The target is the regulatory protein RecX from an Acidobacteriota bacterium.

Target sequence: MTADALAMLTRRDYSRAGLRAKLRAKHHLSDDIEDAIDKCTEWGYLDDQRFGRSRLESRLKRRPTGRSDALRDLQRQGLTETMSKVVADEVFEQLGGERGVLNDAFDRWVARQGSPENLAGAKRCFDHLMRRSFPRYLVLEKLSIWLEDFTS

Starting binder sequence: SDGEAVKELADFYSENKEAIKEGNLSKKNKKRFARIIKRFAKELAEMADNGEDVDAVVSENLTEEDLLDIETALFDLDEDDEEE

This is the structural model for those sequences.
């Protein structure tokens, strides 16, 4: 049991819940699974904060999205709500906050679509950033210079 | 900090609800609306930076339906006014 867990951990990182599910799929007994999970955690081979941090960093580098998407993904991976919030706070802070991640998403949009030149373009950008789960107030902050240009 | 900009937006919406829903804001009120939205967005972003509960402050003053009406009106602000 513990040998199987260690072998899997040498190939990749897991959340506690993710490794538990894999070990259950191999038909190991529940008491043996929990013992292996506890030992691997005690030994430092399993760490949900480390797993979550690595996963979220990779996810945001590949595709910038808002904090609410990050929380949903981490909980889907089996992290508790509390641990998901800790991980999200750490990773987003390193990237300049949710605003910093939004700035990256915006810069990528502009690189593909060009800067918005009118309110119709601003709406397309707004809708894109909203679909990436950024908060409305933050997207409006980002696009606020548009509002001045079109209302002065 | 005290939700002043959120309340200002809510007051503007309440006072101009029909014009917002119909897309009939005057040119003067379109300019006021854009400035209020900018302050609203900045205030909420600052509250979030300070760890405050943005959703609680917004929901005390504006429903999601109100916010959707406001969003629709915002992206119609470049509608031409009548010619002189």
């Amino acid at each position: 049991m513990t040998a199987d867990a260690l072998a899997m951990l040498t190939r990749r990182d897991y959340s506690r819940a993710g490794l538990r599910a894999k070990l259950r799929a191999k038909h190991h007994l529940s008491d043996d699974i929990e013992d292996a999970i506890d030992k691997c955690t005690e030994w430092g081979y399993l760490d949900d904060q480390r797993f979550g941090r690595s996963r979220l960093e990779s996810r945001l580098k590949r595709r910038p999205t808002g904090r609410s998407d990050a929380l949903r993904d981490l909980q889907r991976q089996g992290l508790t709500e509390t641990m998901s919030k800790v991980v999200a706070d750490e990773v987003f802070e390193q990237l300049g906050g949710e605003r910093g991640v939004l700035n990256d998403a915006f810069d990528r949009w502009v690189a593909r679509q060009g800067s918005p030149e009118n309110l119709a373009g601003a709406k397309r950008c707004f809708d894109h950033l909203m679909r990436r789960s950024f908060p409305r107030y933050l997207v409006l902050e980002k696009l606020s210079i548009w509002l001045e240009d079109f209302t002065s | 900090s005290d939700g002043e900009a959120v309340k200002e937006l809510a007051d503007f919406y309440s006072e101009n609800k029909e014009a917002i829903k119909e897309g009939n804001l005057s040119k003067k009120n379109k300019k006021r609306f854009a400035r209020i939205i900018k302050r609203f967005a900045k205030e909420l972003a600052e509250m979030a930076d300070n760890g405050e509960d943005v959703d609680a402050v917004v929901s005390e003053n504006l429903t999601e339906e109100d916010l959707l009406d406001i969003e629709t009106a915002l992206f119609d602000l470049d509608e031409d006014d009548e010619e002189e």

Every structure and every effect on binding described here was predicted by computation, and none was measured.

The first mutant paired L74V with F75L and was expected to reduce affinity sharply. In the binder's fourth helix, L74 had rested against the target's L147, and F75 against its A122, K123 and F126. With both side chains smaller, no reliable bound arrangement emerged, perhaps because too little nonpolar surface remained to cover that patch. The starting binder remained the working design.

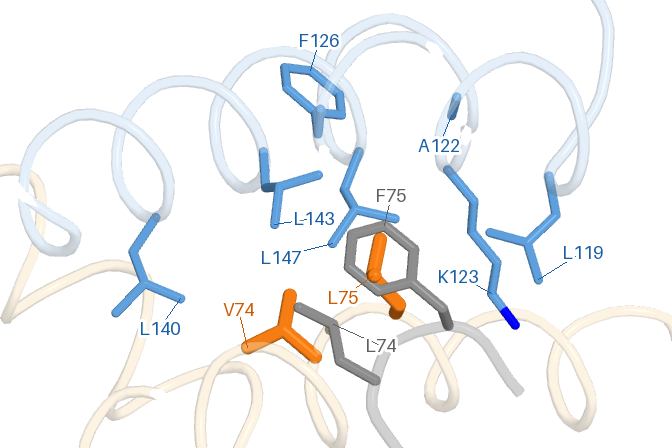
L74V and F75L near the target's A122, K123, F126 and L147, with old side chains in gray, new ones in orange and target residues in blue. Throughout, dashed lines are the polar contacts of just the one model drawn; some don't hold up in repeat predictions, and the text doesn't count them.

D76T, in the same helix, was expected to enhance affinity. Neither aspartate nor threonine touched the target steadily, but the neighboring F75 gained a contact with the target's L147. The benefit may therefore have been indirect, through a small adjustment of the helix. This mutant became the working design.

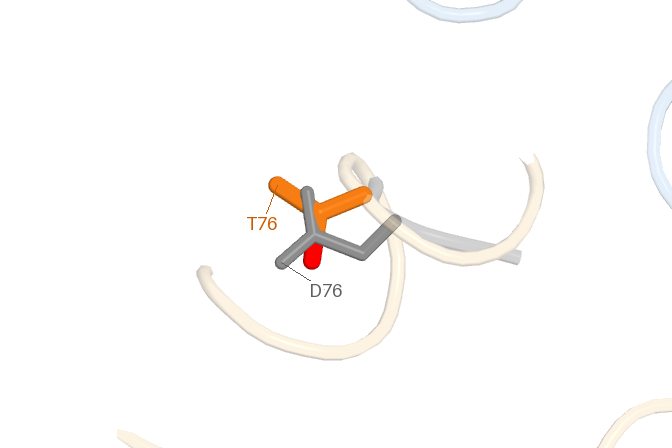
D76T, with no target residue close enough to be drawn.

For D78Y, the prediction was a large reduction in affinity. Tyrosine lay against the target's L119, as aspartate had, and the binder's F75 now reached L119 too. However, the binder's I37, L67 and L77 lost their contacts with the target's L140, R136 and T151, respectively. Such scattered losses suggested that the whole binder had shifted, and the change was dropped.

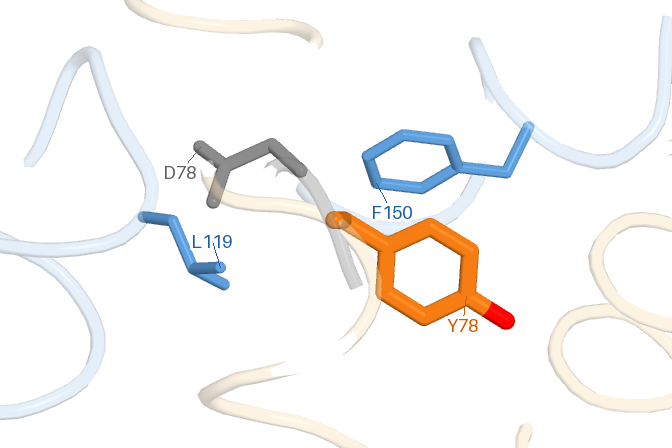
D78Y beside the target's L119 and F150.

Together, K38A and L44M in the second helix were expected to enhance affinity. Alanine replaced lysine's salt bridge to the target's E148 with simple packing, while methionine kept leucine's contact with the target's Y137. The binder's I37 and F40 both lost touch with the target's L140. These contacts did not explain the gain, although exposed salt bridges often contribute little because water competes for both charges. Both changes entered the working design.

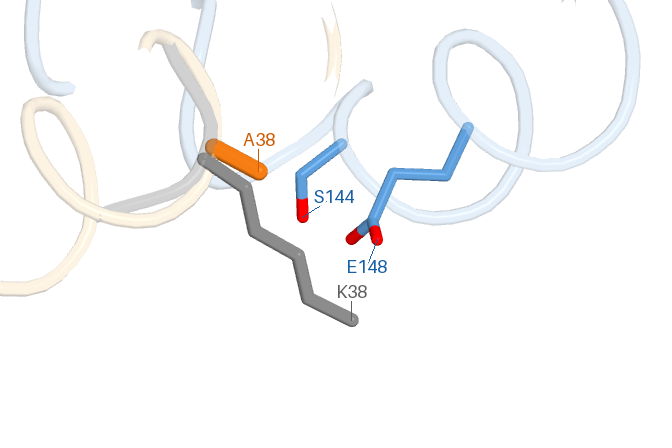
K38A beside the target's S144 and E148.

A mutant carrying E64Q and D78W was expected to reduce affinity greatly. Neutral glutamine only grazed the target's R136, with which glutamate had formed a salt bridge. Tryptophan reached the target's T151 as well as L119, while the binder's L77 lost its own contact with T151. Either change, or their combination, could have been responsible, and neither was kept.

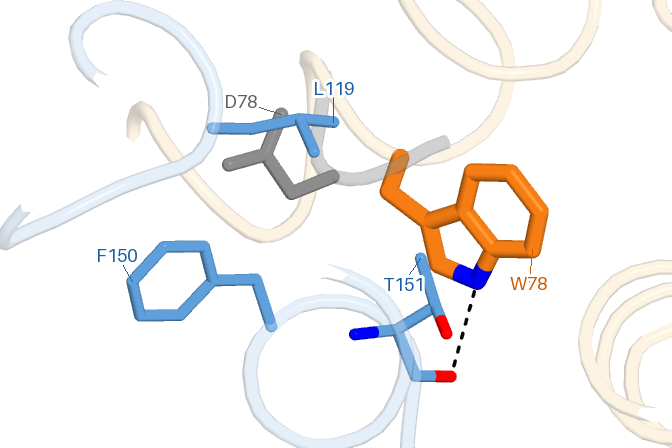
D78W among the target's L119, F150 and T151.

Enhanced affinity was predicted for A34V with V58I. In the second helix, alanine had touched only the target's T151, whereas valine also reached L147 and E148, plausibly filling spare room with its two methyl groups. In the third helix, isoleucine brushed the target's Y137, where valine had made no steady contact. Both changes joined the working design.

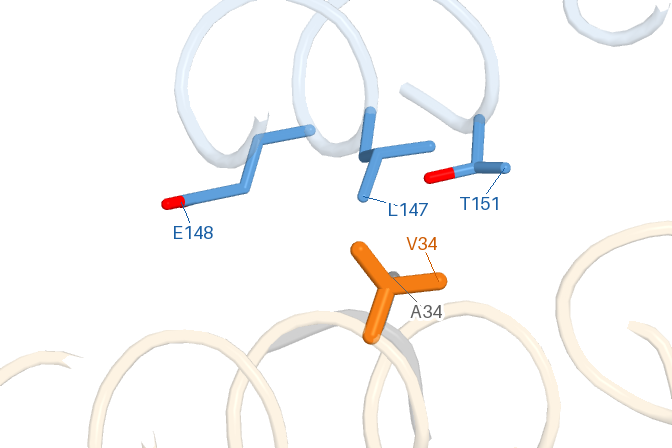
A34V against the target's L147, E148 and T151.

D78W, this time alone, was expected to leave affinity about the same. Tryptophan again touched the target's L119 and T151, but now the binder's L77 held its contact. Bulk alone therefore seemed a poor explanation for the earlier results at position 78, both of which had involved L77 losing T151. The working design kept its aspartate.

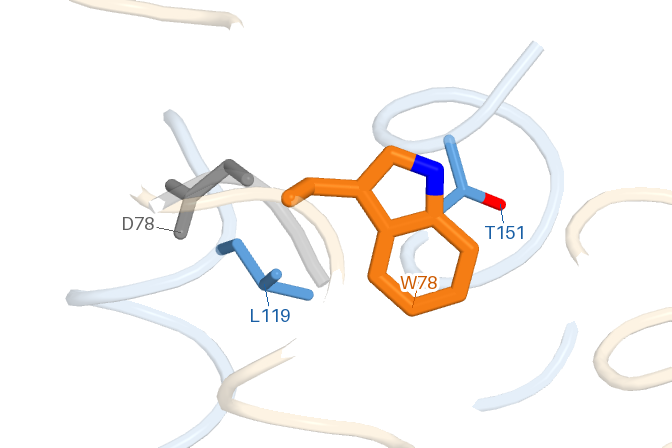
D78W beside the target's L119 and T151.

Combining V34Y and A41L was expected to reduce affinity severely. The binder's V34 had fitted against the target's L147, E148 and T151, and its A41 against L140 and E141. The mutant could not be placed on the target with confidence. Small side chains let helices approach closely, so enlarging one or both may have held the surfaces apart. The pair was discarded.

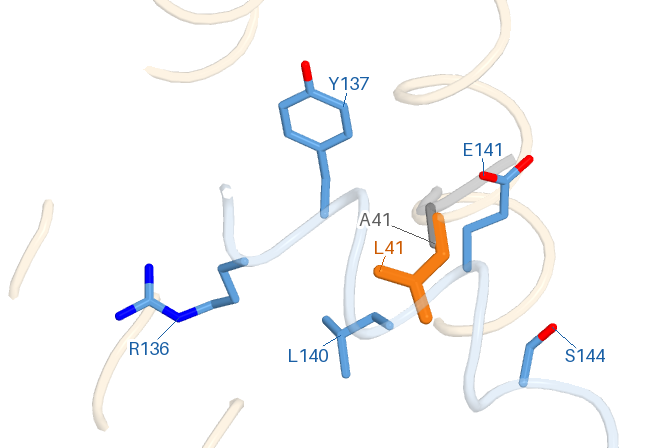
A41L near the target's Y137, L140, E141 and S144, with the mutant laid onto the earlier design's pose.

L74E with L77F also brought a steep reduction in expected affinity, and was set aside. The binder's L74 had lightly touched three target leucines, L119, L140 and L147, while L77 had leaned on the target's T151. No dependable model of the complex remained. A charge among leucines and a bulkier ring beside T151 were both plausible causes.

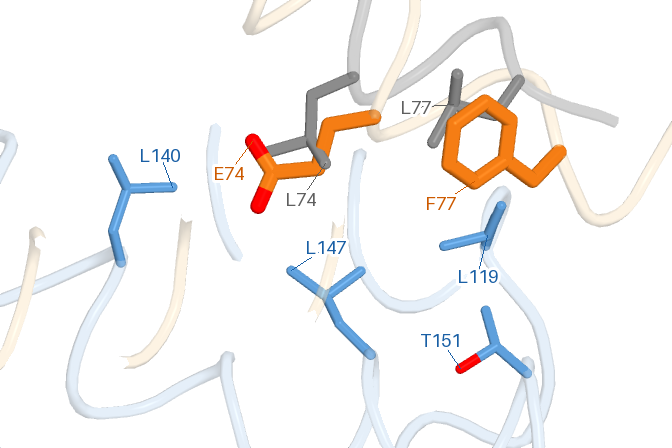
L74E and L77F near the target's L119, L140, L147 and T151.

E64R made little difference to predicted affinity and was not adopted. The salt bridge to the target's R136 disappeared, and the new arginine had no steady partner. That bridge thus seemed dispensable, perhaps because the binder's E71 also paired with R136. Its loss alone was therefore unlikely to explain the result for E64Q with D78W.

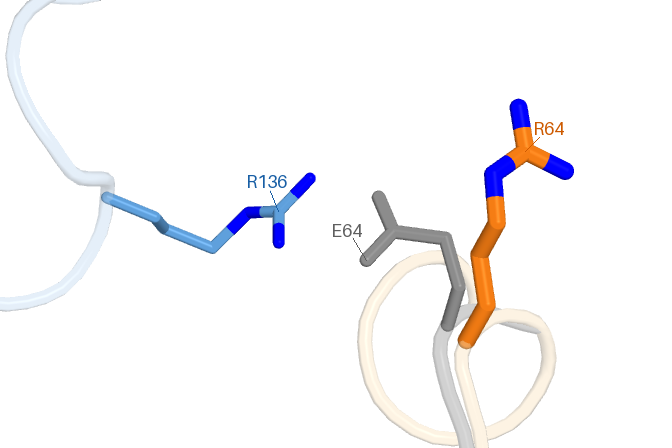
E64R near the target's R136.

With L68N and L74V, expected affinity stayed roughly level, so the working design stood. Asparagine formed a hydrogen bond to the target's R136, which leucine had only skimmed, and valine settled against the target's L147. A smaller nonpolar residue thus appeared acceptable at position 74. This cast suspicion on F75L in the first mutant, although the designs differed elsewhere and L68N could have masked a cost.

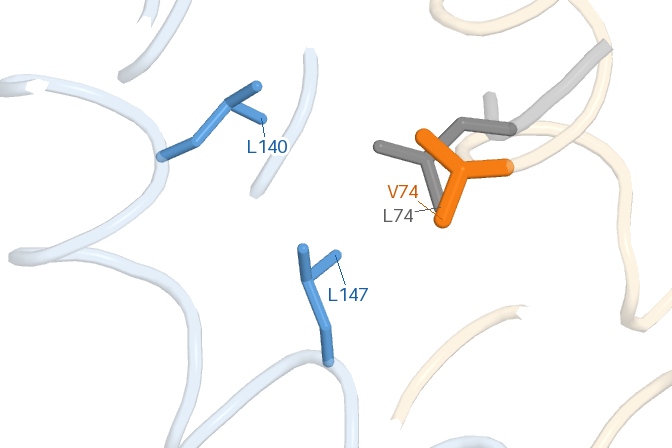
L74V beside the target's L140 and L147.

A48R, in the second helix, was expected neither to enhance nor to reduce affinity appreciably. Arginine kept alanine's packing against the target's Y137, added a hydrogen bond to it and formed a salt bridge with the target's E98. It also approached the target's positively charged R67, and the binder's A45 lost contact with Y137. The gains and costs may have cancelled, and alanine was retained.

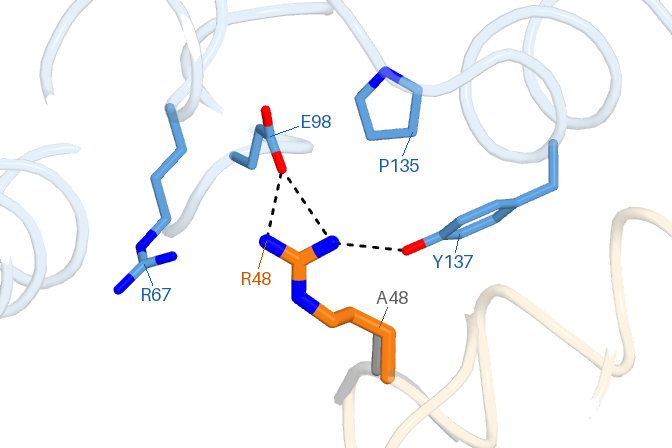
A48R among the target's R67, E98, P135 and Y137.

On its own, L74E was expected to reduce affinity drastically and was rejected. Leucine's light contacts with the target's L119, L140 and L147 gave way to a model with no trustworthy placement. This change was thus enough to account for the earlier result with L77F. Since valine had been tolerated here, the likely problem was the cost of stripping water from a carboxylate in nonpolar surroundings.

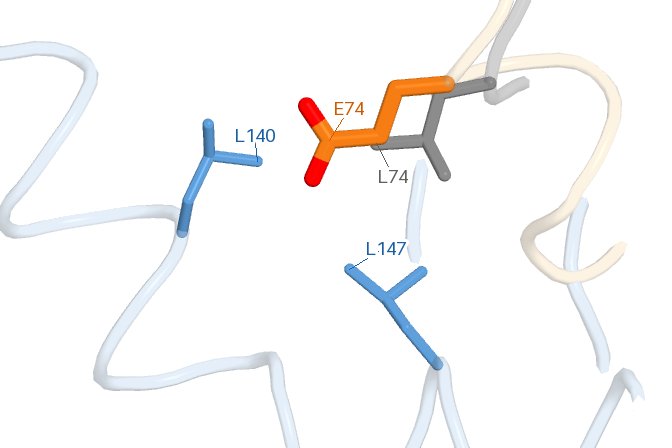
L74E near the target's L140 and L147, with the mutant laid onto the earlier design's pose.

Predicted affinity was reduced by M44F, so methionine stayed. Phenylalanine still lay against the target's Y137, but the binder's A45 no longer did. A48R had lost that same contact without a net penalty, so the loss was at most a partial explanation. A rigid ring may have fitted beside Y137 less comfortably than a flexible chain.

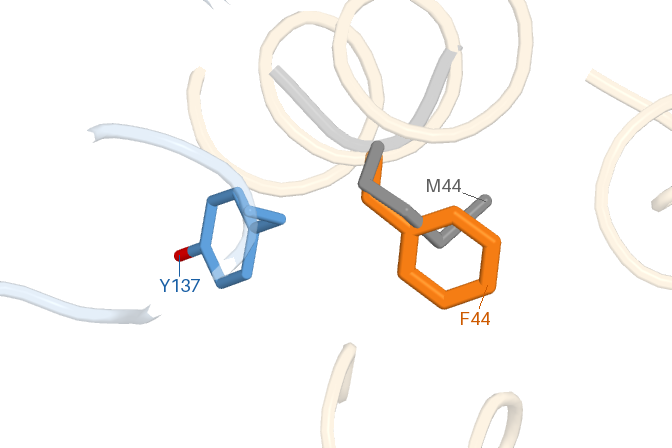
M44F against the target's Y137.

I58R left expected affinity essentially unchanged and was not carried forward. Isoleucine's faint contact with the target's Y137 vanished, and arginine made no lasting contact in its place. Position 58 therefore seemed peripheral, which made A34V the likelier source of the gain it had shared with V58I.

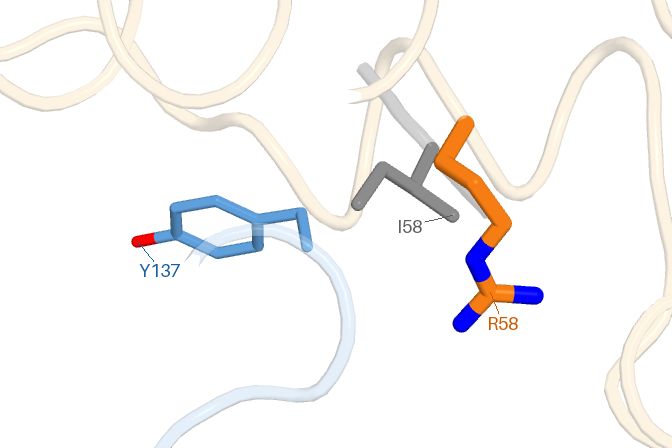
I58R near the target's Y137.

The pair M44L and D69E was expected to have little effect on affinity, and the working design stayed as it was. The restored leucine met the target's Y137 just as methionine had, and neither acidic residue at position 69 engaged the target steadily. This hinted that K38A had mattered more than L44M earlier, although K38A was never tested alone.

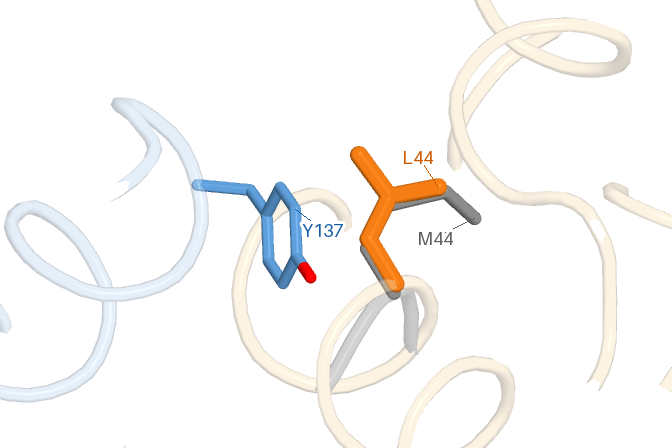
M44L against the target's Y137.

For E71D with D80P, no appreciable shift in affinity was predicted, and neither change was kept. The shorter aspartate preserved glutamate's salt bridge to the target's R136 and its contact with F126. It also packed against R136 and no longer sat close to the target's negatively charged D127. Position 80, near the binder's end, had no steady target contact as either aspartate or proline.

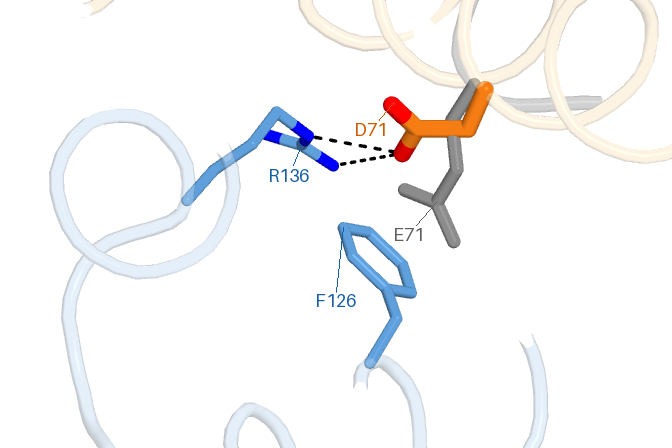
E71D beside the target's F126 and R136.

The best design overall carried A34V, K38A, L44M, V58I and D76T. It had a confidently modelled interface and was expected to have much higher affinity than the starting binder.

Final binder sequence: SDGEAVKELADFYSENKEAIKEGNLSKKNKKRFVRIIARFAKEMAEMADNGEDVDAVISENLTEEDLLDIETALFTLDEDDEEE

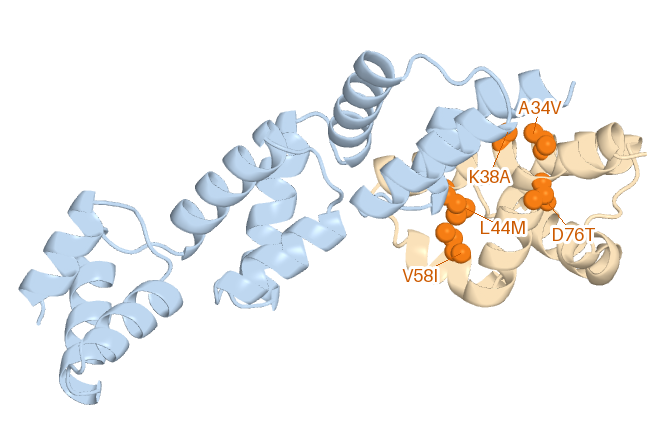
The whole final complex, with the target in pale blue, the binder in pale orange and the side chains that differ from the start as orange spheres.

The predictions favored a binder that met RecX mainly through its second and fourth helices, with nonpolar side chains of well-matched size. In the second helix, that meant valine at 34 against the target's L147, E148 and T151, and alanine at 41 against L140 and E141. Enlarging both together was strongly disfavored. The target's Y137 was surrounded by the binder's F40, M44, A45, A48 and V54, with methionine or leucine preferred over phenylalanine at 44.

In the fourth helix, the predictions favored keeping F75 across the target's A122, K123, F126 and L147, and L77 against T151. Position 74 suited leucine or apparently valine, and glutamate there was the clearest thing to avoid. Position 78 accepted aspartate or, in the best design, tryptophan, but tyrosine fared poorly when tried. Threonine was preferred to aspartate at 76 despite making no steady contact.

Among the charged positions, either acidic residue at 71 paired with the target's R136, and the binder's D49 paired with the target's R99, though neither bridge was tested by removal. The salt bridges from positions 38 and 64 appeared expendable, and adding one from position 48 brought no predicted gain.